The chemical problem at this site on the DUF3227 domain-containing protein from Nitrosopumilus is to cover a helical surface where nonpolar and aromatic side chains lie among charged ones. Burying the first kind is generally favorable, while burying the second costs hydration.

The target sequence: MFKSDAQNRSKKKQELPKNQMKKALISFVIEQSLIDEGGIKVFEKTMDLLRKKFGCDTSECLNHPDYLIQILNDLPKKAHEKIILAIEEKLKEFEYQEEIRKFTKNLYRIDKVH

The starting 76-residue minibinder: MSKFKSKFWSLISLLGPDDAEEMKEEFEEKADDVDEEDVEEIIKSAMEMLKKVKSPDSVRIAFVAALRFIVQALNQ

The predicted pose of the binder on its target:
Amino acid sequence: MFKSDAQNRSKKKQELPKNQMKKALISFVIEQSLIDEGGIKVFEKTMDLLRKKFGCDTSECLNHPDYLIQILNDLPKKAHEKIILAIEEKLKEFEYQEEIRKFTKNLYRIDKVH
Amino acid sequence: MSKFKSKFWSLISLLGPDDAEEMKEEFEEKADDVDEEDVEEIIKSAMEMLKKVKSPDSVRIAFVAALRFIVQALNQ
């Protein structure tokens, strides 16, 4: 009897608090990296641009690392580079989580293209 | 609810004393409004991260992420 492919869509496990925790983790790491390497004014500008250009905050960068890169491209190259390196360093020990590992890979890939 | 409060305080106690006291006060003011099932899952996720990370900075990052999620749930 063919069974359970509909139940294997896994929608419930991936939509629940674990995904929200990953978004909170990414959001804090991005925001702290902006402050640490770019300063409070860079942080405030980045948050404003995420809201105005993409209608979101840093938590959505988990699924849209390109949003963050587009904003960072407007900064001096040295600040842009330091911010990306800080994000990668802060997430290093969290890469055992597949979605965090994918985020850092995508961030690096998109940054290299842009 | 005191069970979740105790678990949450265990996480907070690993912060420096000033940060720990600030977070304790906010949690105590708002804890009764939090959905018990959401808090339990948040704490479980934070403890799982704490088992995997070693550096003081990563421990702090895991705690702050959990606290931000809890505070967001409280403000809903």

All structures and outcomes here are computed predictions of the interface, with no experiment behind them.

The binder's helices 3 and 4 lie against target Met21, Phe28 and Phe94, and the loop between them meets target Glu93 and Tyr96. Each candidate makes substitutions in the running best, initially the starting binder.

Candidate 1 changes glutamate 41 to arginine and alanine 62 to arginine, and predicted affinity falls sharply. Originally, binder Glu41 in helix 3 touches target Pro17, and Ala62 in helix 4 rests on target Phe94. The variant has no reliable docking arrangement. Arginine may crowd that ring, though neither substitution is isolated.

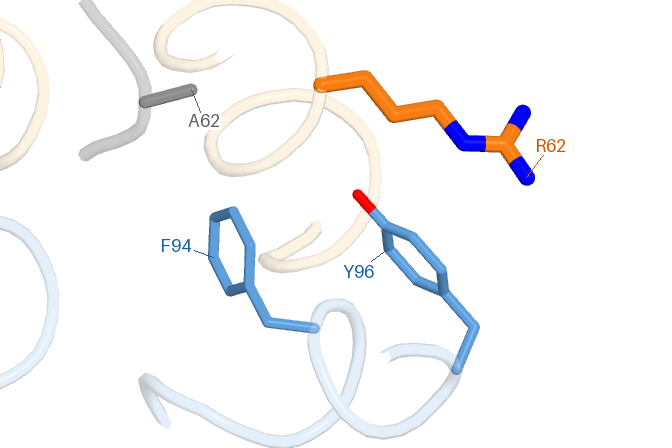
Alanine 62 to arginine, overlaid on the earlier pose near target Phe94 and Tyr96, with the old side chain gray, the new orange and target residues blue. The close-ups each come from a single predicted structure, whose polar contacts are dashed; the description keeps to bonds found in a majority of the models.

Candidate 2, alanine 66 to proline, is predicted to be severely damaging. The alanine contacts target Met21, whereas the variant cannot be placed confidently. Proline lacks a backbone hydrogen-bond donor and probably distorts helix 4.

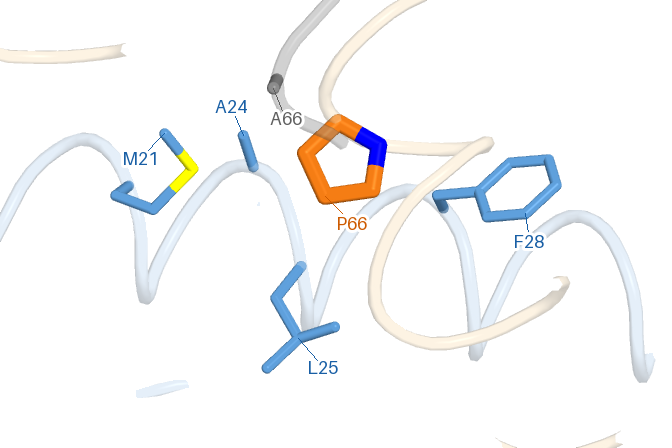
Alanine 66 to proline on the earlier pose, with target Met21, Ala24, Leu25 and Phe28.

With serine 55 to asparagine, candidate 3, predicted affinity falls. This loop position keeps its backbone hydrogen bond with target Glu93. Other contacts shift both ways, with binder Ile61 leaving target Val29 and binder Met49 bonding to target Tyr96, so they offer no clear explanation.

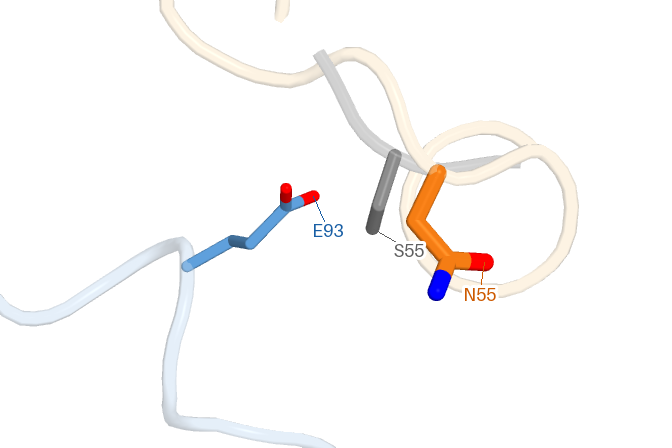
Serine 55 to asparagine beside target Glu93.

Candidate 4 takes alanine 62 to serine, and predicted affinity drops steeply. No dependable complex emerges. Since a single added hydroxyl does this, the spot against target Phe94 seems to need a small, nonpolar group.

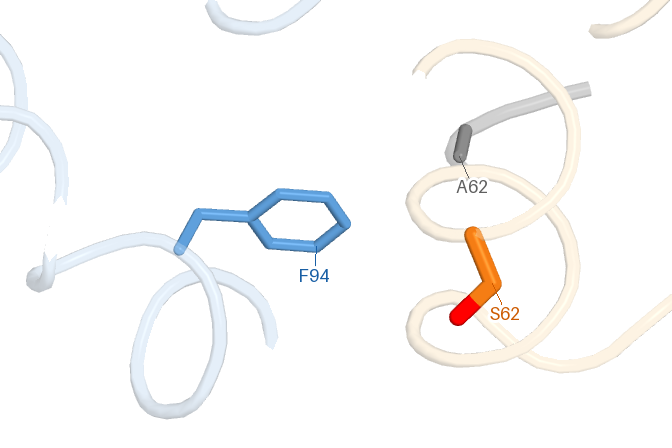
Alanine 62 to serine, overlaid on the earlier pose by target Phe94.

Candidate 5 pairs glutamate 41 to arginine with glutamate 48 to threonine and is predicted to be very damaging. In helix 3, the first glutamate meets target Pro17 and the second only grazes target Tyr96; afterward, the binding mode is uncertain. Arginine 41 is a suspect, having appeared twice, but never alone.

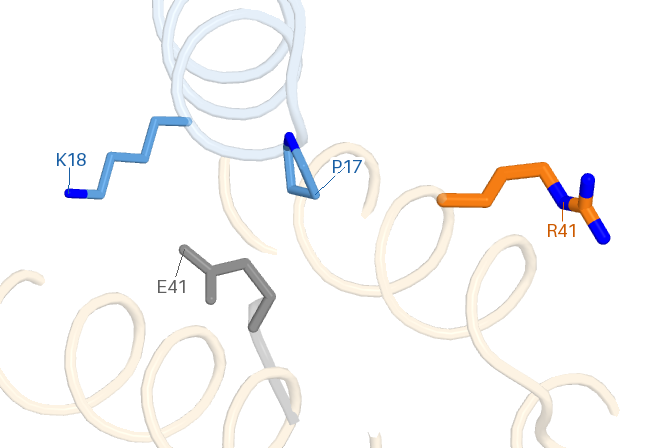
Glutamate 41 to arginine on the earlier pose, near target Pro17 and Lys18.

Methionine 49 to alanine plus phenylalanine 69 to leucine, candidate 6, is predicted to be tolerated, with little net change. Binder position 49, in helix 3, trades packing against target Met21 and Phe94 for a backbone hydrogen bond with Tyr96. Position 69, in helix 4, keeps target Gln20 and Met21 but loses Pro17. The effects could be small or could cancel, and neither substitution is kept.

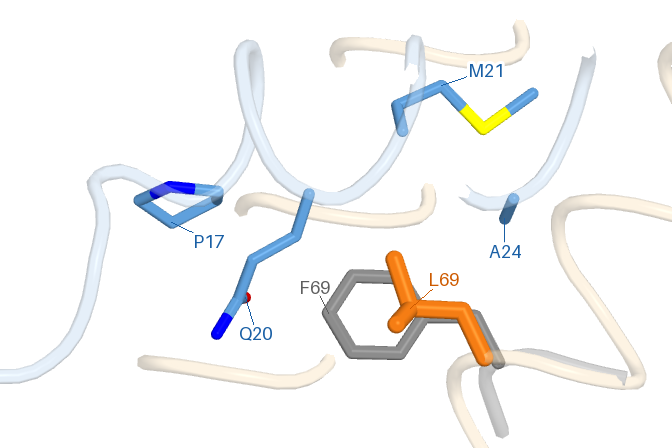
Phenylalanine 69 to leucine among target Pro17, Gln20, Met21 and Ala24.

Candidate 7 changes glycine 16 to proline and glutamate 48 to phenylalanine, and predicted affinity rises. Where the glutamate hardly reached the target, Phe48 lies against target Gln97 and makes a backbone hydrogen bond with Tyr96. Binder Met49 adds contacts with target Leu25 and Tyr96, and binder Ser55 gains a hydrogen bond to target Glu93. Position 16 has no steady contact either way, although proline could stiffen its loop, so the credit cannot be divided. Both substitutions enter the running best.

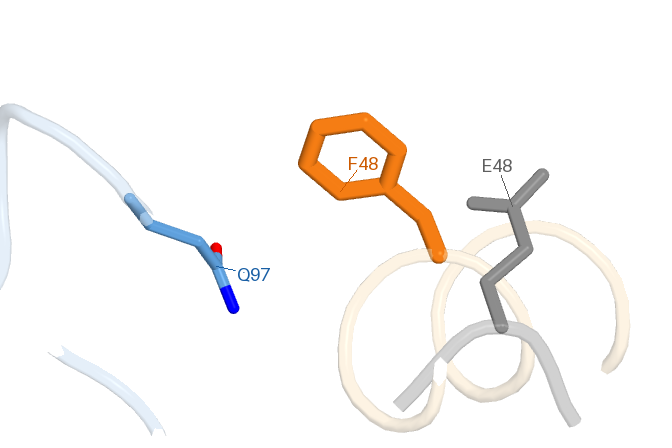
Glutamate 48 to phenylalanine next to target Gln97.

Isoleucine 61 to tyrosine, in candidate 8, is predicted to be highly damaging. The helix 4 isoleucine nestles among target Phe28, Lys90 and Phe94, and the variant finds no convincing fit. A long, rigid phenol is probably too bulky there.

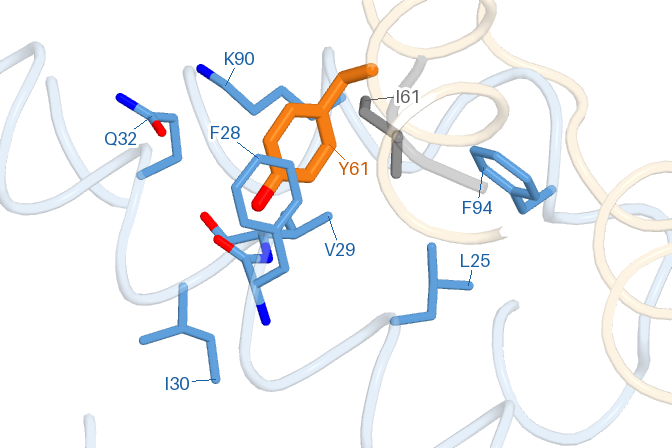
Isoleucine 61 to tyrosine on the earlier pose, with target residues including Leu25, Phe28, Lys90 and Phe94.

Candidate 9 changes lysine 54 to histidine, and predicted affinity falls a long way. The loop's backbone hydrogen bond with target Glu93 survives, but binder Phe48 loses target Tyr96 and Gln97, and binder Ser45 loses target Met21. The loop may therefore help position helix 3.

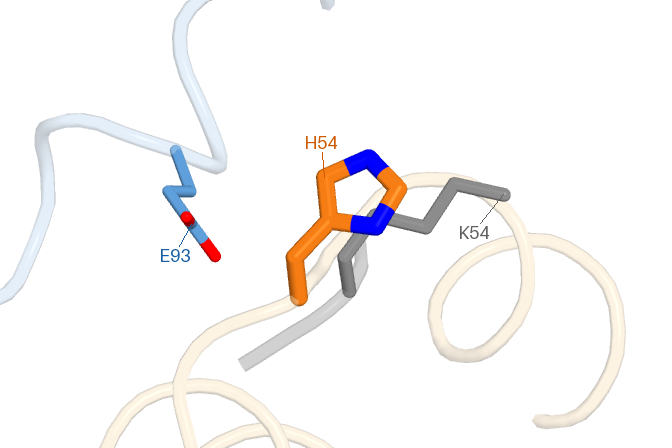
Lysine 54 to histidine beside target Glu93.

In candidate 10, serine 45 to isoleucine and serine 58 to alanine are together predicted to be severely damaging. Binder Ser45 touches target Met21, and Ser58 in helix 4 hydrogen-bonds to target Glu93. The variant has no trustworthy placement, which could reflect added bulk, the missing hydroxyl or both.

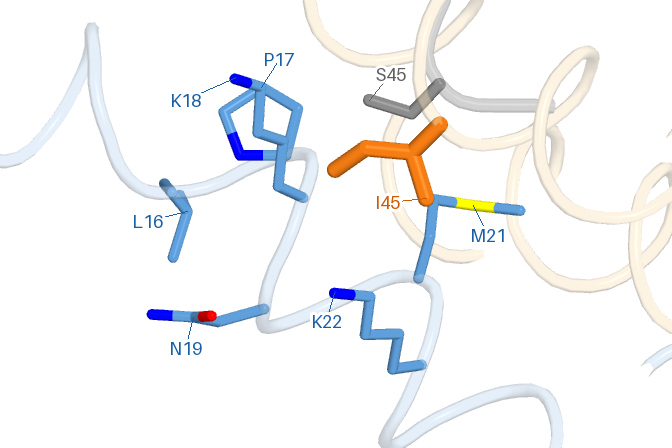
Serine 45 to isoleucine on the earlier pose, near target residues including Pro17, Lys18, Met21 and Lys22.

Candidate 11 combines alanine 46 to aspartate with lysine 54 to glutamine, and predicted affinity falls heavily. Binder Ala46 in helix 3 just brushes target Met21, while Lys54 has its backbone bond with target Glu93. With both changed, docking becomes unreliable. A carboxylate beside methionine may be costly, but the loop change could matter too.

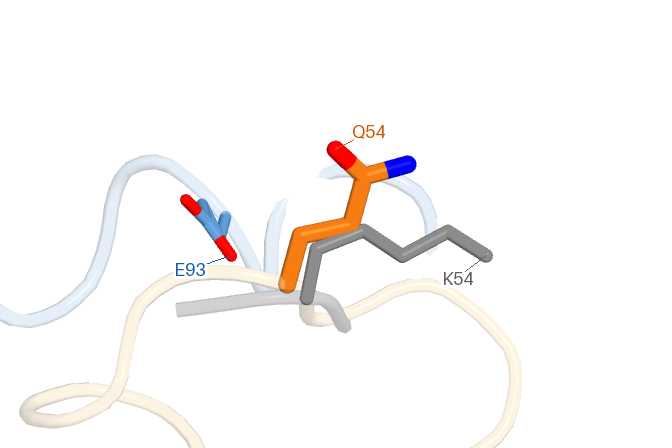
Lysine 54 to glutamine with target Glu93.

Candidate 12 makes phenylalanine 69 to leucine alone, which is predicted to be strongly advantageous. Leucine keeps target Gln20 and Met21 and exchanges Pro17 for Ala24. Binder Met49, Lys52 and Ile61 gain contacts with target Gln97, Tyr96 and Leu25 respectively, while binder Glu41 and Ala66 lose theirs. The smaller side chain may let the helices settle better. In candidate 6, the accompanying alanine 49 or the absence of Pro16 and Phe48 may have masked this benefit. Leu69 joins the running best.

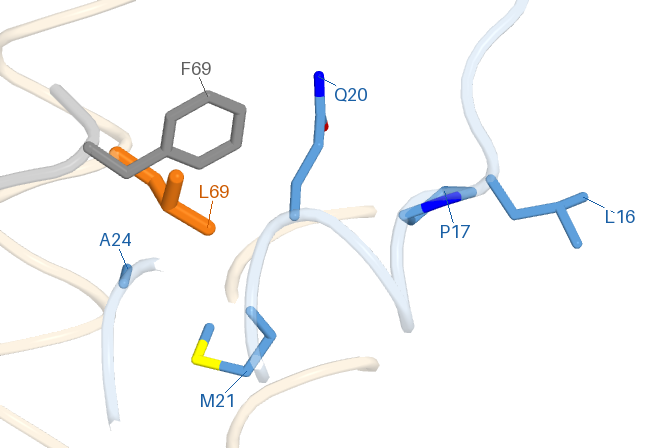
Phenylalanine 69 to leucine with target Leu16, Pro17, Gln20, Met21 and Ala24.

For candidate 13, aspartate 38 to phenylalanine, predicted affinity falls. This helix 3 position, previously without a stable partner, now reaches target Pro17 and Gln20. However, binder Phe48 loses its packing with target Gln97, and binder Lys51 loses target Tyr96. Contact at one end of the helix seems to come at the other end's expense.

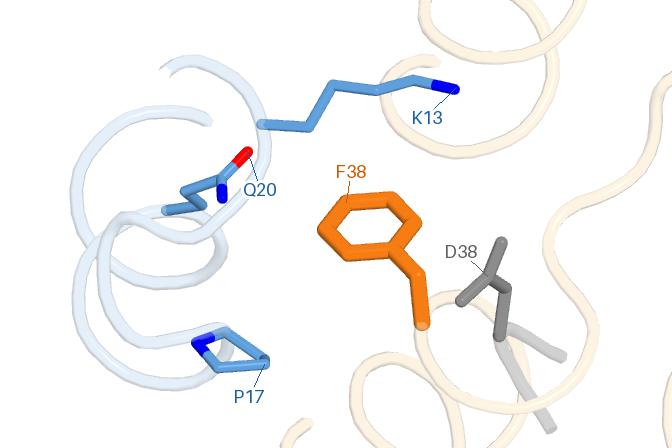
Aspartate 38 to phenylalanine near target Lys13, Pro17 and Gln20.

Serine 58 to alanine by itself, candidate 14, is predicted to be very damaging. Alanine still touches target Glu93 and Phe94 but lacks the hydrogen bond to Glu93, and binder Phe48 disengages as well. The hydroxyl likely anchors this part of helix 4.

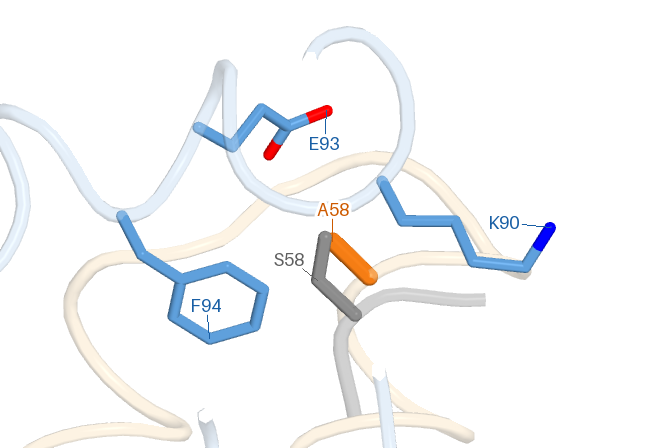
Serine 58 to alanine among target Lys90, Glu93 and Phe94.

Candidate 15 converts methionine 49 to glutamate, and predicted affinity falls sharply. The methionine sits among target Lys22, Leu25, Phe94, Gln97 and Ile100. Glutamate instead touches target Met21 and hydrogen-bonds to Tyr96 and Gln97, while binder Phe48 and Lys51 lose their backbone bonds with Tyr96. The new bonds apparently cannot repay the lost packing and the cost of desolvating a charge.

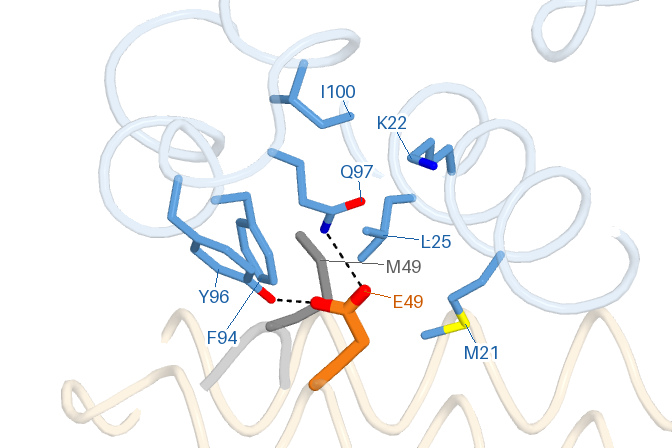
Methionine 49 to glutamate with target Met21, Lys22, Leu25, Phe94, Tyr96, Gln97 and Ile100.

Candidate 16, glutamine 72 to tyrosine, is predicted to be highly damaging. Neither side chain at this helix 4 position contacts the target consistently. Binder Phe48 and Lys51 lose contact with target Gln97 and Tyr96 respectively, but nothing local explains why.

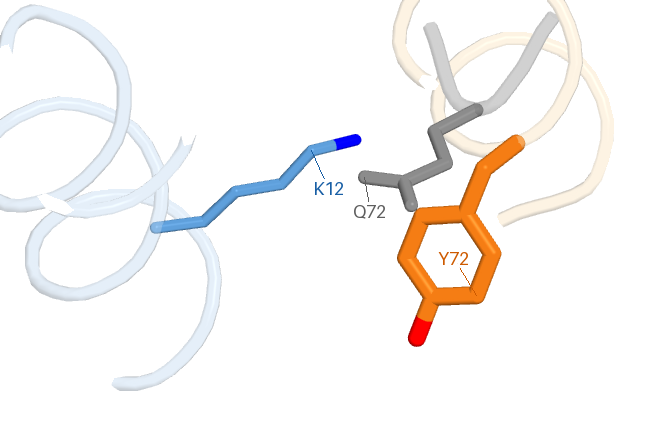
Glutamine 72 to tyrosine with target Lys12.

Candidate 17 joins glutamate 41 to aspartate with methionine 49 to glutamate, and predicted affinity drops greatly. Binder position 41 has no lasting contact before or after. Glu49 repeats the exchange of packing for polar bonds seen in candidate 15, which probably suffices to explain the loss.

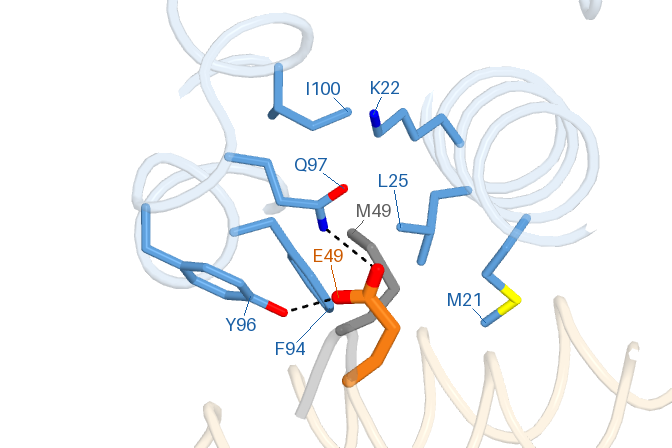
Methionine 49 to glutamate amid target residues including Met21, Leu25, Phe94, Tyr96 and Gln97.

The overall best is candidate 12, carrying glycine 16 to proline, glutamate 48 to phenylalanine and phenylalanine 69 to leucine, with predicted affinity far above the start.

Its sequence: MSKFKSKFWSLISLLPPDDAEEMKEEFEEKADDVDEEDVEEIIKSAMFMLKKVKSPDSVRIAFVAALRLIVQALNQ

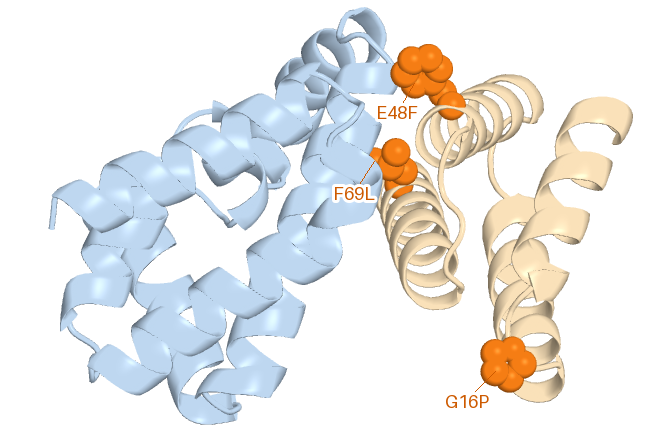
The final complex, with the target pale blue, the binder pale orange and side chains that differ from the start as orange spheres.

For this target, the predictions favor a closely fitted nonpolar center: binder Met49, Ile61, Ala62 and Ala65 over the patch formed by target Leu25, Phe28 and Phe94, with leucine rather than phenylalanine at binder position 69. Around it they favor specific polar contacts. Binder Ser55 and Ser58 bond to target Glu93, and the stretch from binder Phe48 (tested only alongside Pro16) to Lys52 makes backbone hydrogen bonds with target Tyr96. Binder Arg68 forms a salt bridge with target Glu31, though it is never varied.

On the binder, the predictions argue against negative charge at 49, polarity at 62, a large aromatic at 61, proline at 66, losing the hydroxyl at 58, and disturbing the loop at 54 and 55. They also disfavor peripheral aromatics at 38 and 72, both of which come with lost contacts at target Tyr96 and Gln97.